The starting design was a 116-residue nanobody with no reliably predicted resting place on its target, a DUF4625 domain-containing protein from a Chitinophagales bacterium.

Target sequence: MKSIKQLSSSHLVVAVLLSASLAFSSCKKDEHIPPNITFKTTAGYTSADATVAQGDAILFGIDVQKTEDELSTFDVSVSFDGGSASSIQTEAISGTEQDGFDRDVNVTTRNQAGTEKYTFTVTDRDGNITQKSITLTVQ

Starting nanobody: EVQLVESGGGLVQAGGSLRLSCAASGSTFSNYAVGWYRQAPGKQRVVVASILSSGITIYSNSVKGRFTISRDNAKNTVYLQMNSLKPEDTAVYYCWLNGVDNDQYWGQGTQVTVSS

In silico complex, binder last:
């Protein structure tokens, strides 16, 4: 009878500690990591916030790599002067590109001073999202 | 400073419905992706549903056909309509707003418990 009570108490404490340790490890392994987006920095690409002229042709280069899950969608949206964003390009991703892809995105700035915020959004099959933005200040 | 406040969680029987709301203060939703994540006991926080600033909706496979996300930009509010609830939907549900370059904002969470 004493050993049962002691085992009960000891097993409860040990089980709680072991469960916490396994839960921490499992949480790291079970984490769904969103896709990776990087901007091309080679000559001719705009890769960071910049000041540009009205009517400029701007080239963004986007490199996307999956992490855990296959890539599913790619979207480009723009917001003018802090206003509501609207999509200018949306693609479903299929085939070999579900493991990774590159995209060149050309835009022409307005003939109007202000800001133009371009947001690049990638989703995976599980619905995880990564977004990155570049803001152009148009003079 | 963006602050997110969830409401609408509670206890519901399997097969039932709940509607979650998340109100933002300090900034507008209109320029951001917003959505819901959930965290079940002992598990990582995972995506449930998101709605982009463009209005495009994205759902995890586990909730497609049962959950509907929507936004009201005039009220800076995002909603999650949860139908046909199952015990495995039991979790803390977090409102989420995705800024640029991994600047993410989270609510404090609202508990949803689905009994069998």
């Amino acid at each position: 009878m004493k050993s049962i009570k002691q085992l009960s108490s000891s097993h409860l404490v040990v089980a709680v500690l072991l469960s916490a340790s396994l839960a921490f490890s499992s949480c790291k392994k079970d984490e769904h990591i969103p896709p990776n987006i990087t901007f091309k920095t080679t000559a001719g690409y705009t890769s960071a916030d910049a000041t540009v002229a009205q009517g400029d042709a701007i080239l963004f280069g986007i490199d996307v790599q999956k992490t855990e899950d296959e890539l599913s969608t790619f979207d480009v949206s723009v917001s003018f002067d802090g206003g509501s964003a609207s999509s200018i390009q949306t693609e479903a991703i299929s085939g070999t590109e579900q493991d990774g892809f590159d995209r060149d995105v050309n835009v022409t700035t307005r003939n109007q001073a202000g800001t133009e915020k371009y947001t690049f959004t990638v989703t995976d099959r599980d619905g995880n999202i990564t977004q990155k933005s570049i803001t152009l200040t148009v003079q | 400073e963006v602050q997110l406040v969830e409401s609408g969680g509670g206890l519901v029987q399997a097969g039932g419905s709940l509607r979650l709301s998340c109100a933002a203060s300090g900034s507008t939703f209109s320029n951001y992706a917003v959505g819901w994540y959930r965290q079940a006991p002992g598990k990582q926080r995972v995506v449930v549903a998101s709605i982009l600033s463009s209005g495009i909706t994205i759902y995890s496979n586990s909730v497609k056909g049962r959950f509907t996300i929507s936004r009201d930009n005039a009220k800076n509010t995002v909603y999650l309509q949860m139908n046909s609830l199952k015990p495995e939907d039991t979790a803390v549900y977090y409102c989420w707003l995705n800024g640029v370059d991994n600047d993410q904002y989270w609510g404090q969470g609202t508990q949803v418990t689905v009994s069998s």

Structures and outcomes were computed rather than measured, each outcome reflecting how a structure prediction model rated the variant's interface. Residues are numbered sequentially along each chain, not by an antibody scheme. Every swap was made in the nanobody's best design so far, the incumbent, and compared with it.

The first trial, S50V, replaced a CDR2 serine that had no assignable contacts. The variant scored below the starting design. It too lacked a dependable placement, so the structure offered no explanation.

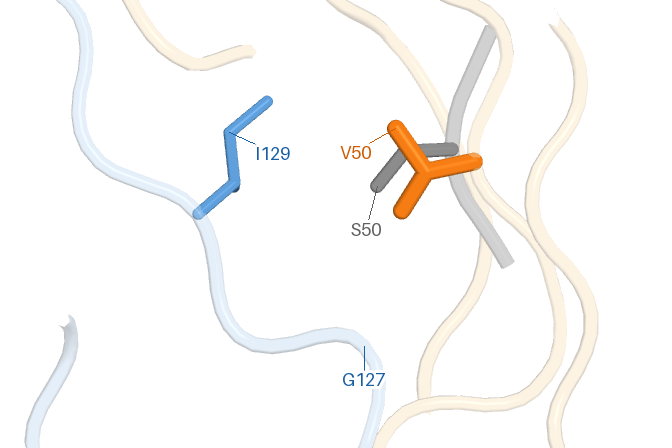
S50V beside target G127 and I129, with the old side chain in gray, the new one in orange and target residues in blue. Each close-up shows one of several predicted models, with close polar atoms joined by dashes; the text counts only contacts that most of the models share.

S54G removed the side chain of another CDR2 serine whose partners were unknown. Predicted binding was reduced. The placement remained uncertain, and glycine may simply have loosened the loop.

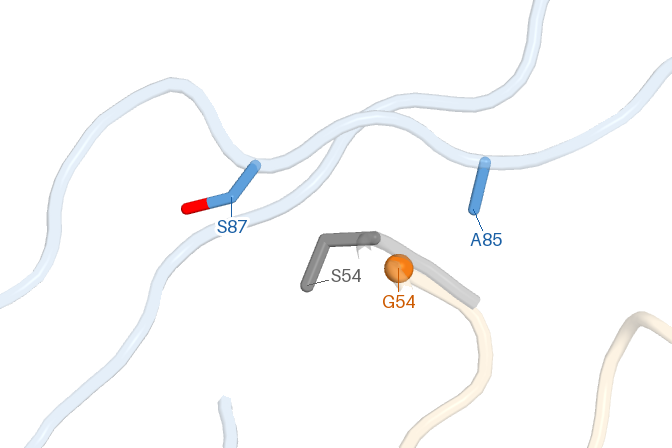
S54G with target A85 and S87.

S30V exchanged a CDR1 serine, likewise without defined contacts, for a small branched hydrocarbon. Predicted affinity rose, and this variant became the incumbent. The nanobody now had a credible placement, with V30 resting against target S84. A compact nonpolar group probably suited this loop of the target, whose small residues leave their backbone accessible.

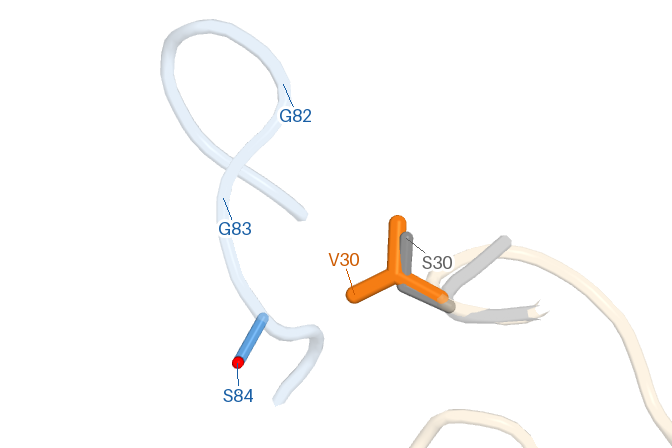
S30V near target G82, G83 and S84, with the old binder laid onto the new pose.

I58R put a long, charged side chain in place of a CDR2 isoleucine that lay against target T123 and G127. The result was a far poorer predicted binder. The model could no longer place it with confidence, suggesting that arginine could not reproduce the close nonpolar fit over threonine and glycine.

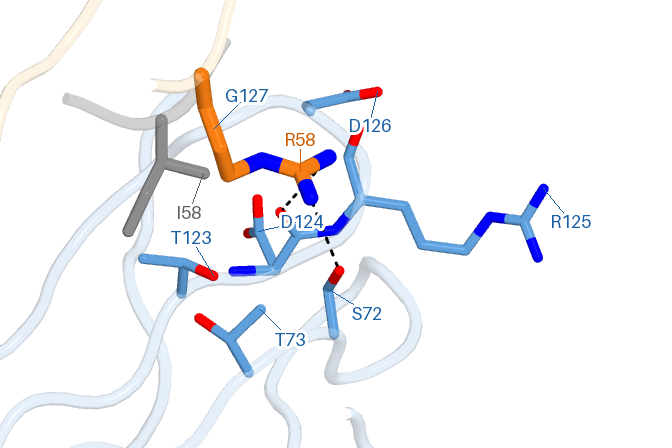
I58R with target S72, T73 and the stretch from T123 to G127.

V100D introduced an acid at a CDR3 position that had no consistent partner on the target. This swap was expected to enhance affinity and was carried forward. D100 formed a salt bridge with target K117, the nanobody moved, and its framework Q44 gained a hydrogen bond to the backbone of target D30. Trading an idle hydrophobic group for a complementary charge was the likely benefit, although the repositioning may have contributed.

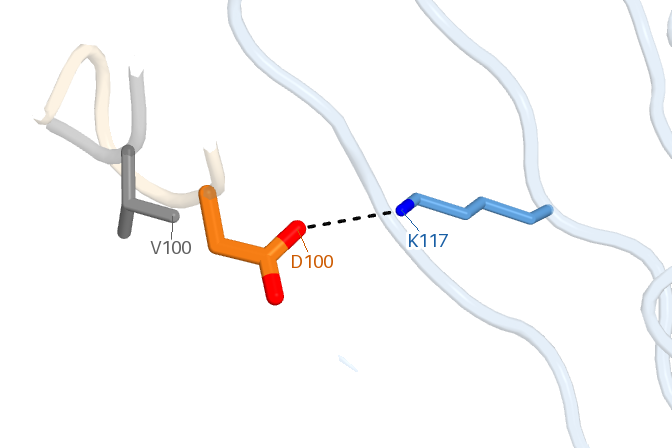
V100D and target K117.

N98W, also in CDR3, replaced an asparagine that was hydrogen-bonded to target Q131. It scored below the incumbent, S30V+V100D. The tryptophan leaned on target I129, and the displaced nanobody made new contacts through A33 and R45. However, it lost the Q44 bond and the contacts of its V47 and I58 with target N128 and G127. The large ring apparently disturbed more than it supplied.

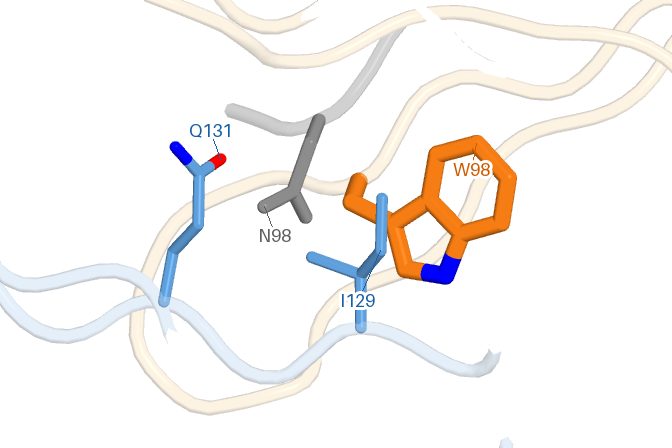
N98W with target I129 and Q131.

L52F enlarged a CDR2 leucine that sat against target T121. Predicted affinity fell sharply. No trustworthy arrangement remained, perhaps because a rigid aromatic ring could not fit where leucine met the target's strand.

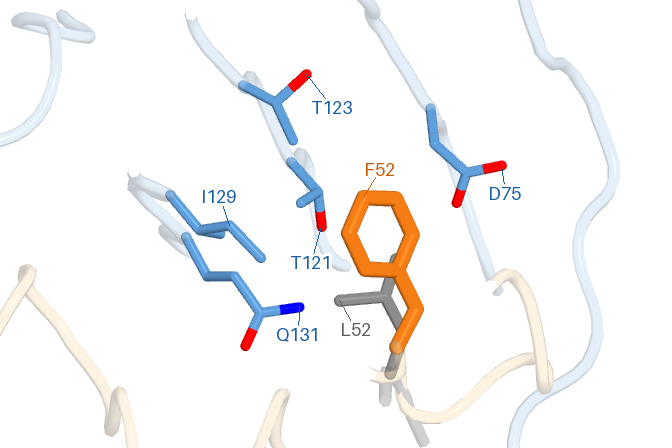
L52F among target D75, T121, T123, I129 and Q131.

V30H revisited the CDR1 valine that touched target S84. The variant was a poorer predicted binder. Histidine made a hydrogen bond to the backbone of target G82 instead, but the bonds from nanobody N31 to target S79 and from nanobody Q44 to target D30 disappeared. With both serine and histidine trailing valine, this position seemed to favor compact nonpolar contact over hydrogen bonding.

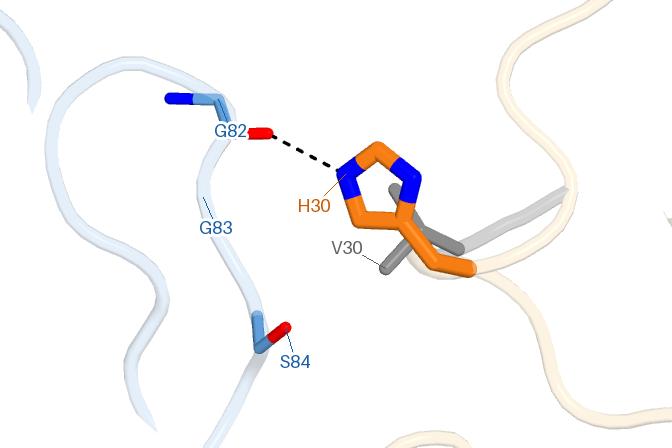
V30H beside target G82, G83 and S84.

N98P substituted proline for the asparagine bonded to target Q131. Predicted binding was greatly reduced. The complex lost its defined arrangement, plausibly because proline both removed the amide side chain and constrained the CDR3 backbone.

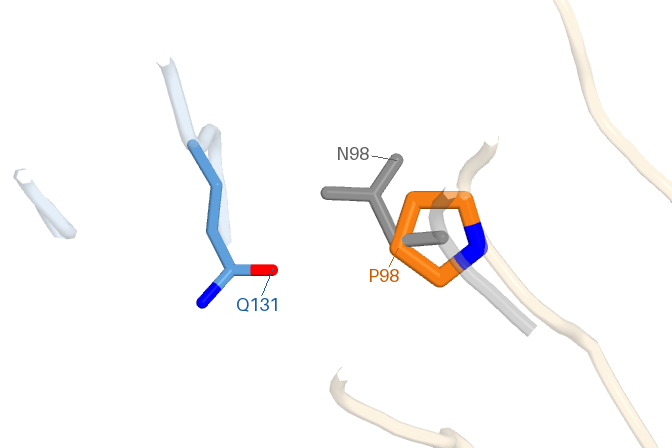
N98P and target Q131, with the variant laid onto the earlier design's pose.

S53L added bulk to a CDR2 serine that only grazed target S77 and A85. It scored far below the incumbent. Leucine made fuller contact with both residues and reached target T119, but the nanobody slid. Although its A33 and L52 found new partners, its V47, S54 and I58 lost contact with target N128, S86 and G127, respectively. The light touch of serine may therefore have reflected limited room.

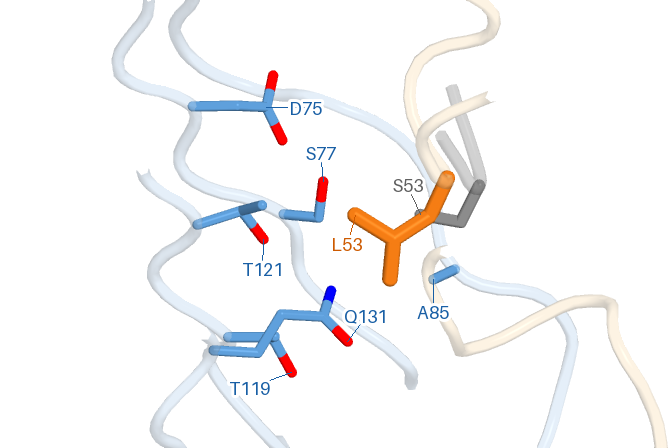
S53L with target D75, S77, A85, T119, T121 and Q131, the old binder laid onto the new pose.

I58V trimmed one carbon from the isoleucine covering target T123 and G127. Predicted affinity fell. Valine retained both partners, but the nanobody moved and its Q44 lost the bond to target D30. Nonpolar character probably preserved much of the fit, with the full length of isoleucine needed to hold the orientation.

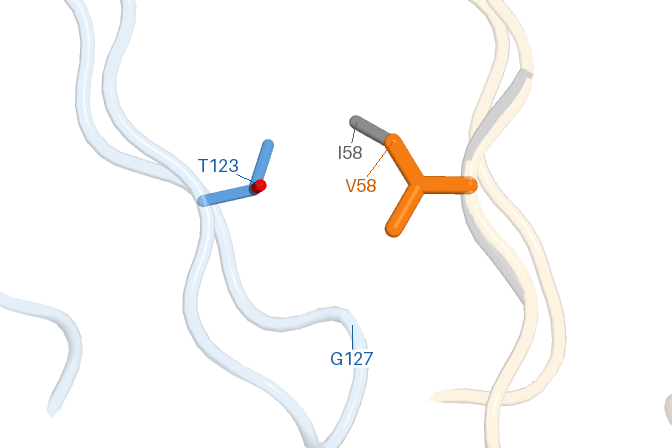
I58V at target T123 and G127, with the old binder laid onto the new pose.

N31H replaced the CDR1 asparagine that hydrogen-bonded to target S79. Predicted binding was greatly improved, making S30V+N31H+V100D the incumbent. Histidine lay against target G82, while framework V46 gave up its contact with target H32. A flat ring can sit close to the exposed backbone of glycine, which may have helped, though the contacts alone did not explain so large a gain.

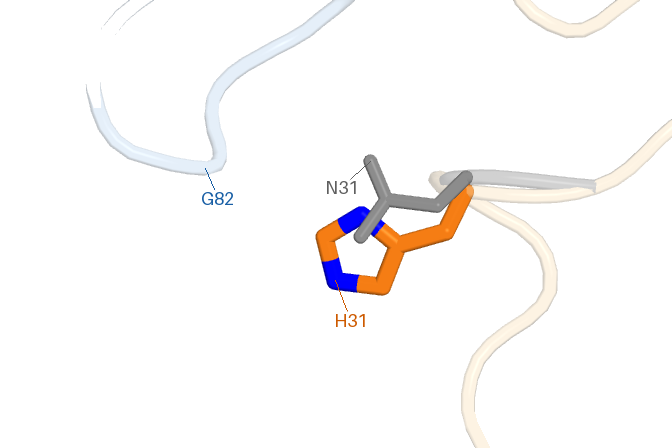
N31H and target G82, with the old binder laid onto the new pose.

S50V was then tried in this new background, where the serine had no persistent contact with the target. The swap was expected to reduce affinity substantially. Valine found no partner either, yet the nanobody repositioned: its L52 and N102 gained contact with target D75 and T130, and its I58 left target G127. Both tests of valine were consistent with an indirect effect, perhaps on the shape of CDR2.

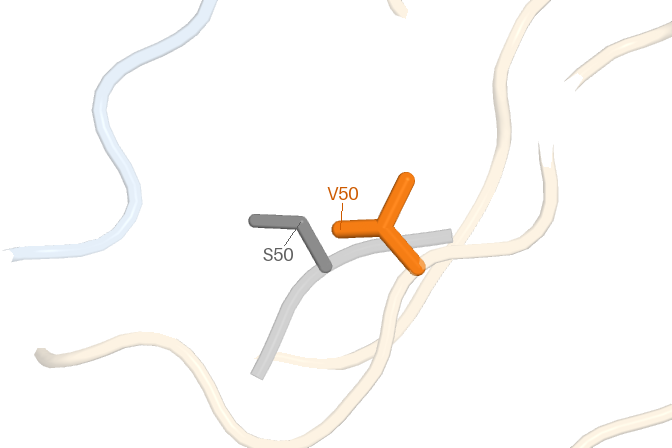
S50V, with no target residue close enough to be drawn.

S54H placed a ring on the CDR2 position where serine nestled against target A85 and S86. The variant was a much poorer predicted binder. Histidine hydrogen-bonded to target D75 and touched target S86 and S87, while nanobody H31 and I56 gained contacts with target G83 and T90. Only the A85 contact vanished, so the contacts gave little explanation. Since glycine had also fared worse, serine may have offered a suitable intermediate size.

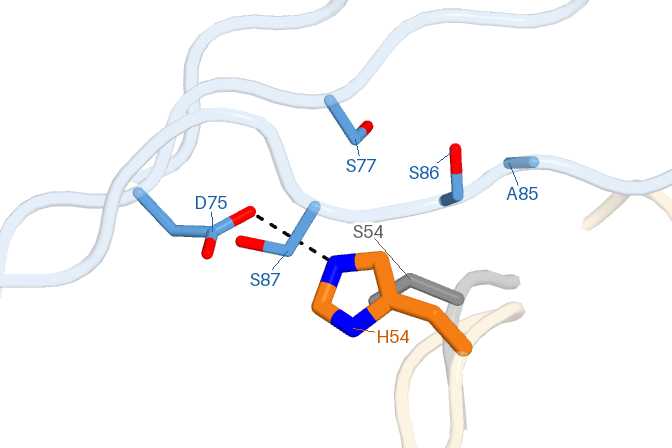
S54H among target D75, S77, A85, S86 and S87.

N98P was repeated with H31 present, again removing the asparagine that bonded to target Q131. Predicted affinity fell steeply. The placement once more became unreliable, suggesting that the improved CDR1 could not compensate for disruption of CDR3.

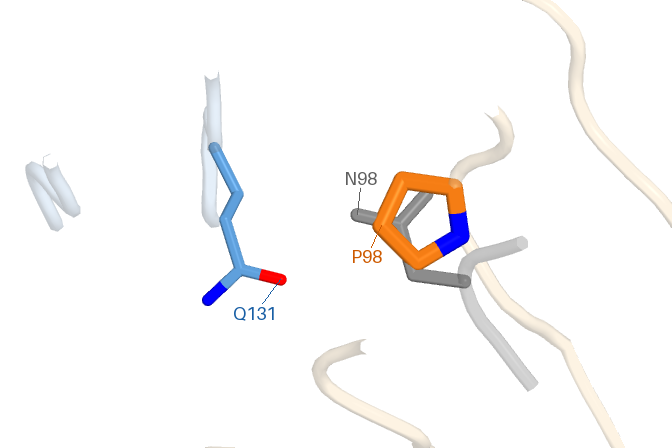
N98P beside target Q131.

I58S made the residue over target T123 and G127 small and polar. It scored far below the incumbent. Serine only brushed those partners, and as the nanobody moved, its N98 lost the bond to target Q131, which engaged the backbone of nanobody A33 instead. Nanobody L52 also reached target D75. Alongside arginine and valine, this result pointed to a need for a hydrocarbon of about isoleucine's size.

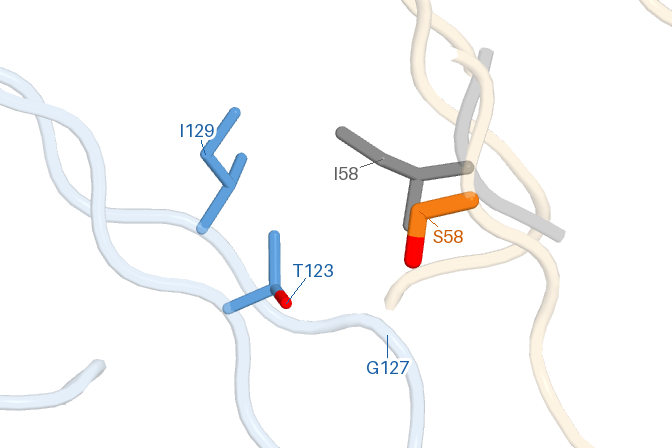
I58S with target T123, G127 and I129.

I56Q altered a CDR2 isoleucine that skimmed target D75, S87 and T90. Predicted binding was strongly reduced. Glutamine kept only a faint contact with target D75. Such marginal changes hardly accounted for the outcome, and isoleucine may have been supporting the loop's conformation.

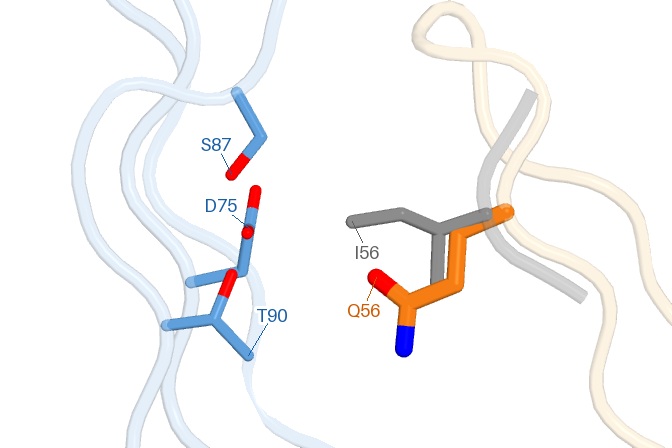
I56Q near target D75, S87 and T90.

N102Y exchanged a CDR3 asparagine, hydrogen-bonded to the backbone of target Q131, for a large aromatic residue. This was expected to reduce affinity considerably. Tyrosine bonded to the backbone of target I37 and lay against target T130 and K132. The nanobody moved, gaining the same A33 and L52 contacts as with I58S and again losing its N98 bond. Forfeiting both asparagine bonds to target Q131 probably outweighed the additions.

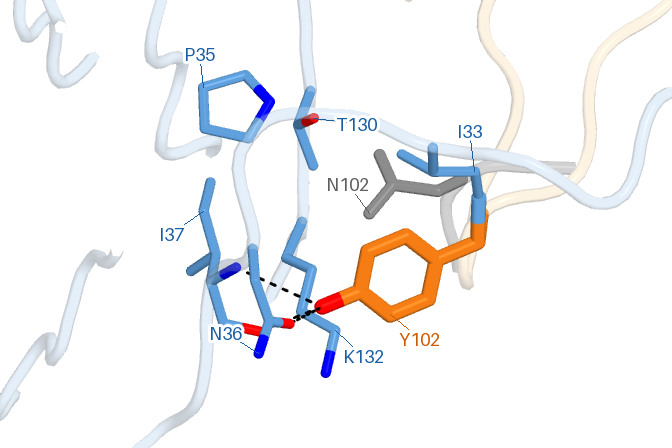
N102Y with target I33, P35, N36, I37, T130 and K132, the old binder laid onto the new pose.

The best design overall was S30V+N31H+V100D, a far better predicted binder than the starting nanobody, with a confidently modelled interface.

Final nanobody: EVQLVESGGGLVQAGGSLRLSCAASGSTFVHYAVGWYRQAPGKQRVVVASILSSGITIYSNSVKGRFTISRDNAKNTVYLQMNSLKPEDTAVYYCWLNGDDNDQYWGQGTQVTVSS

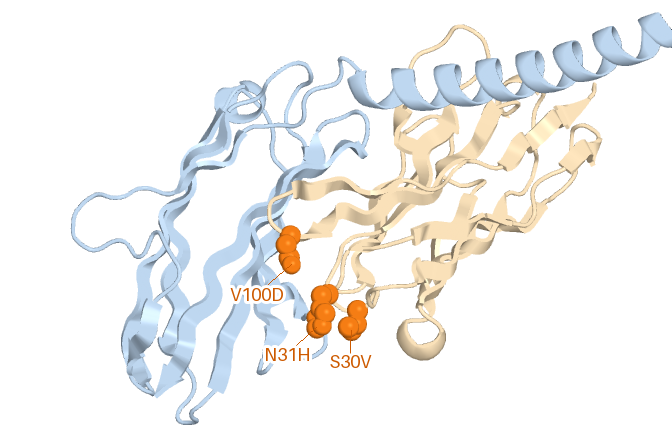
The final complex, with the target in pale blue, the nanobody in pale orange and the side chains that differ from the start as orange spheres.

Against this target, the predictions favored an interface shared by all three CDRs. In CDR1, they preferred a compact nonpolar V30 against target S84 and the ring of H31 against target G82. In CDR2, they favored the aliphatic L52 on target T121 and I58 on target T123 and G127, with the small S54 beside target A85 and S86. In CDR3, the short amides of N98 and N102 hydrogen-bonded to target Q131. Nanobody V47 against target G127 and N128, and nanobody W96 against target I129, completed the interface but were never varied. Aspartate was preferred to valine at nanobody position 100, although its salt bridge to target K117 was not among the final model's consistent contacts.

The predictions disfavored extra bulk at nanobody positions 50, 52, 53 and 54, glycine at 54, glutamine at 56, a shorter or polar residue at 58, proline at 98, and large aromatics at 98 or 102. New contacts were a poor guide on their own, since many variants that gained them scored lower. The favored design kept I58 seated on target G127 and both CDR3 asparagines bonded to target Q131.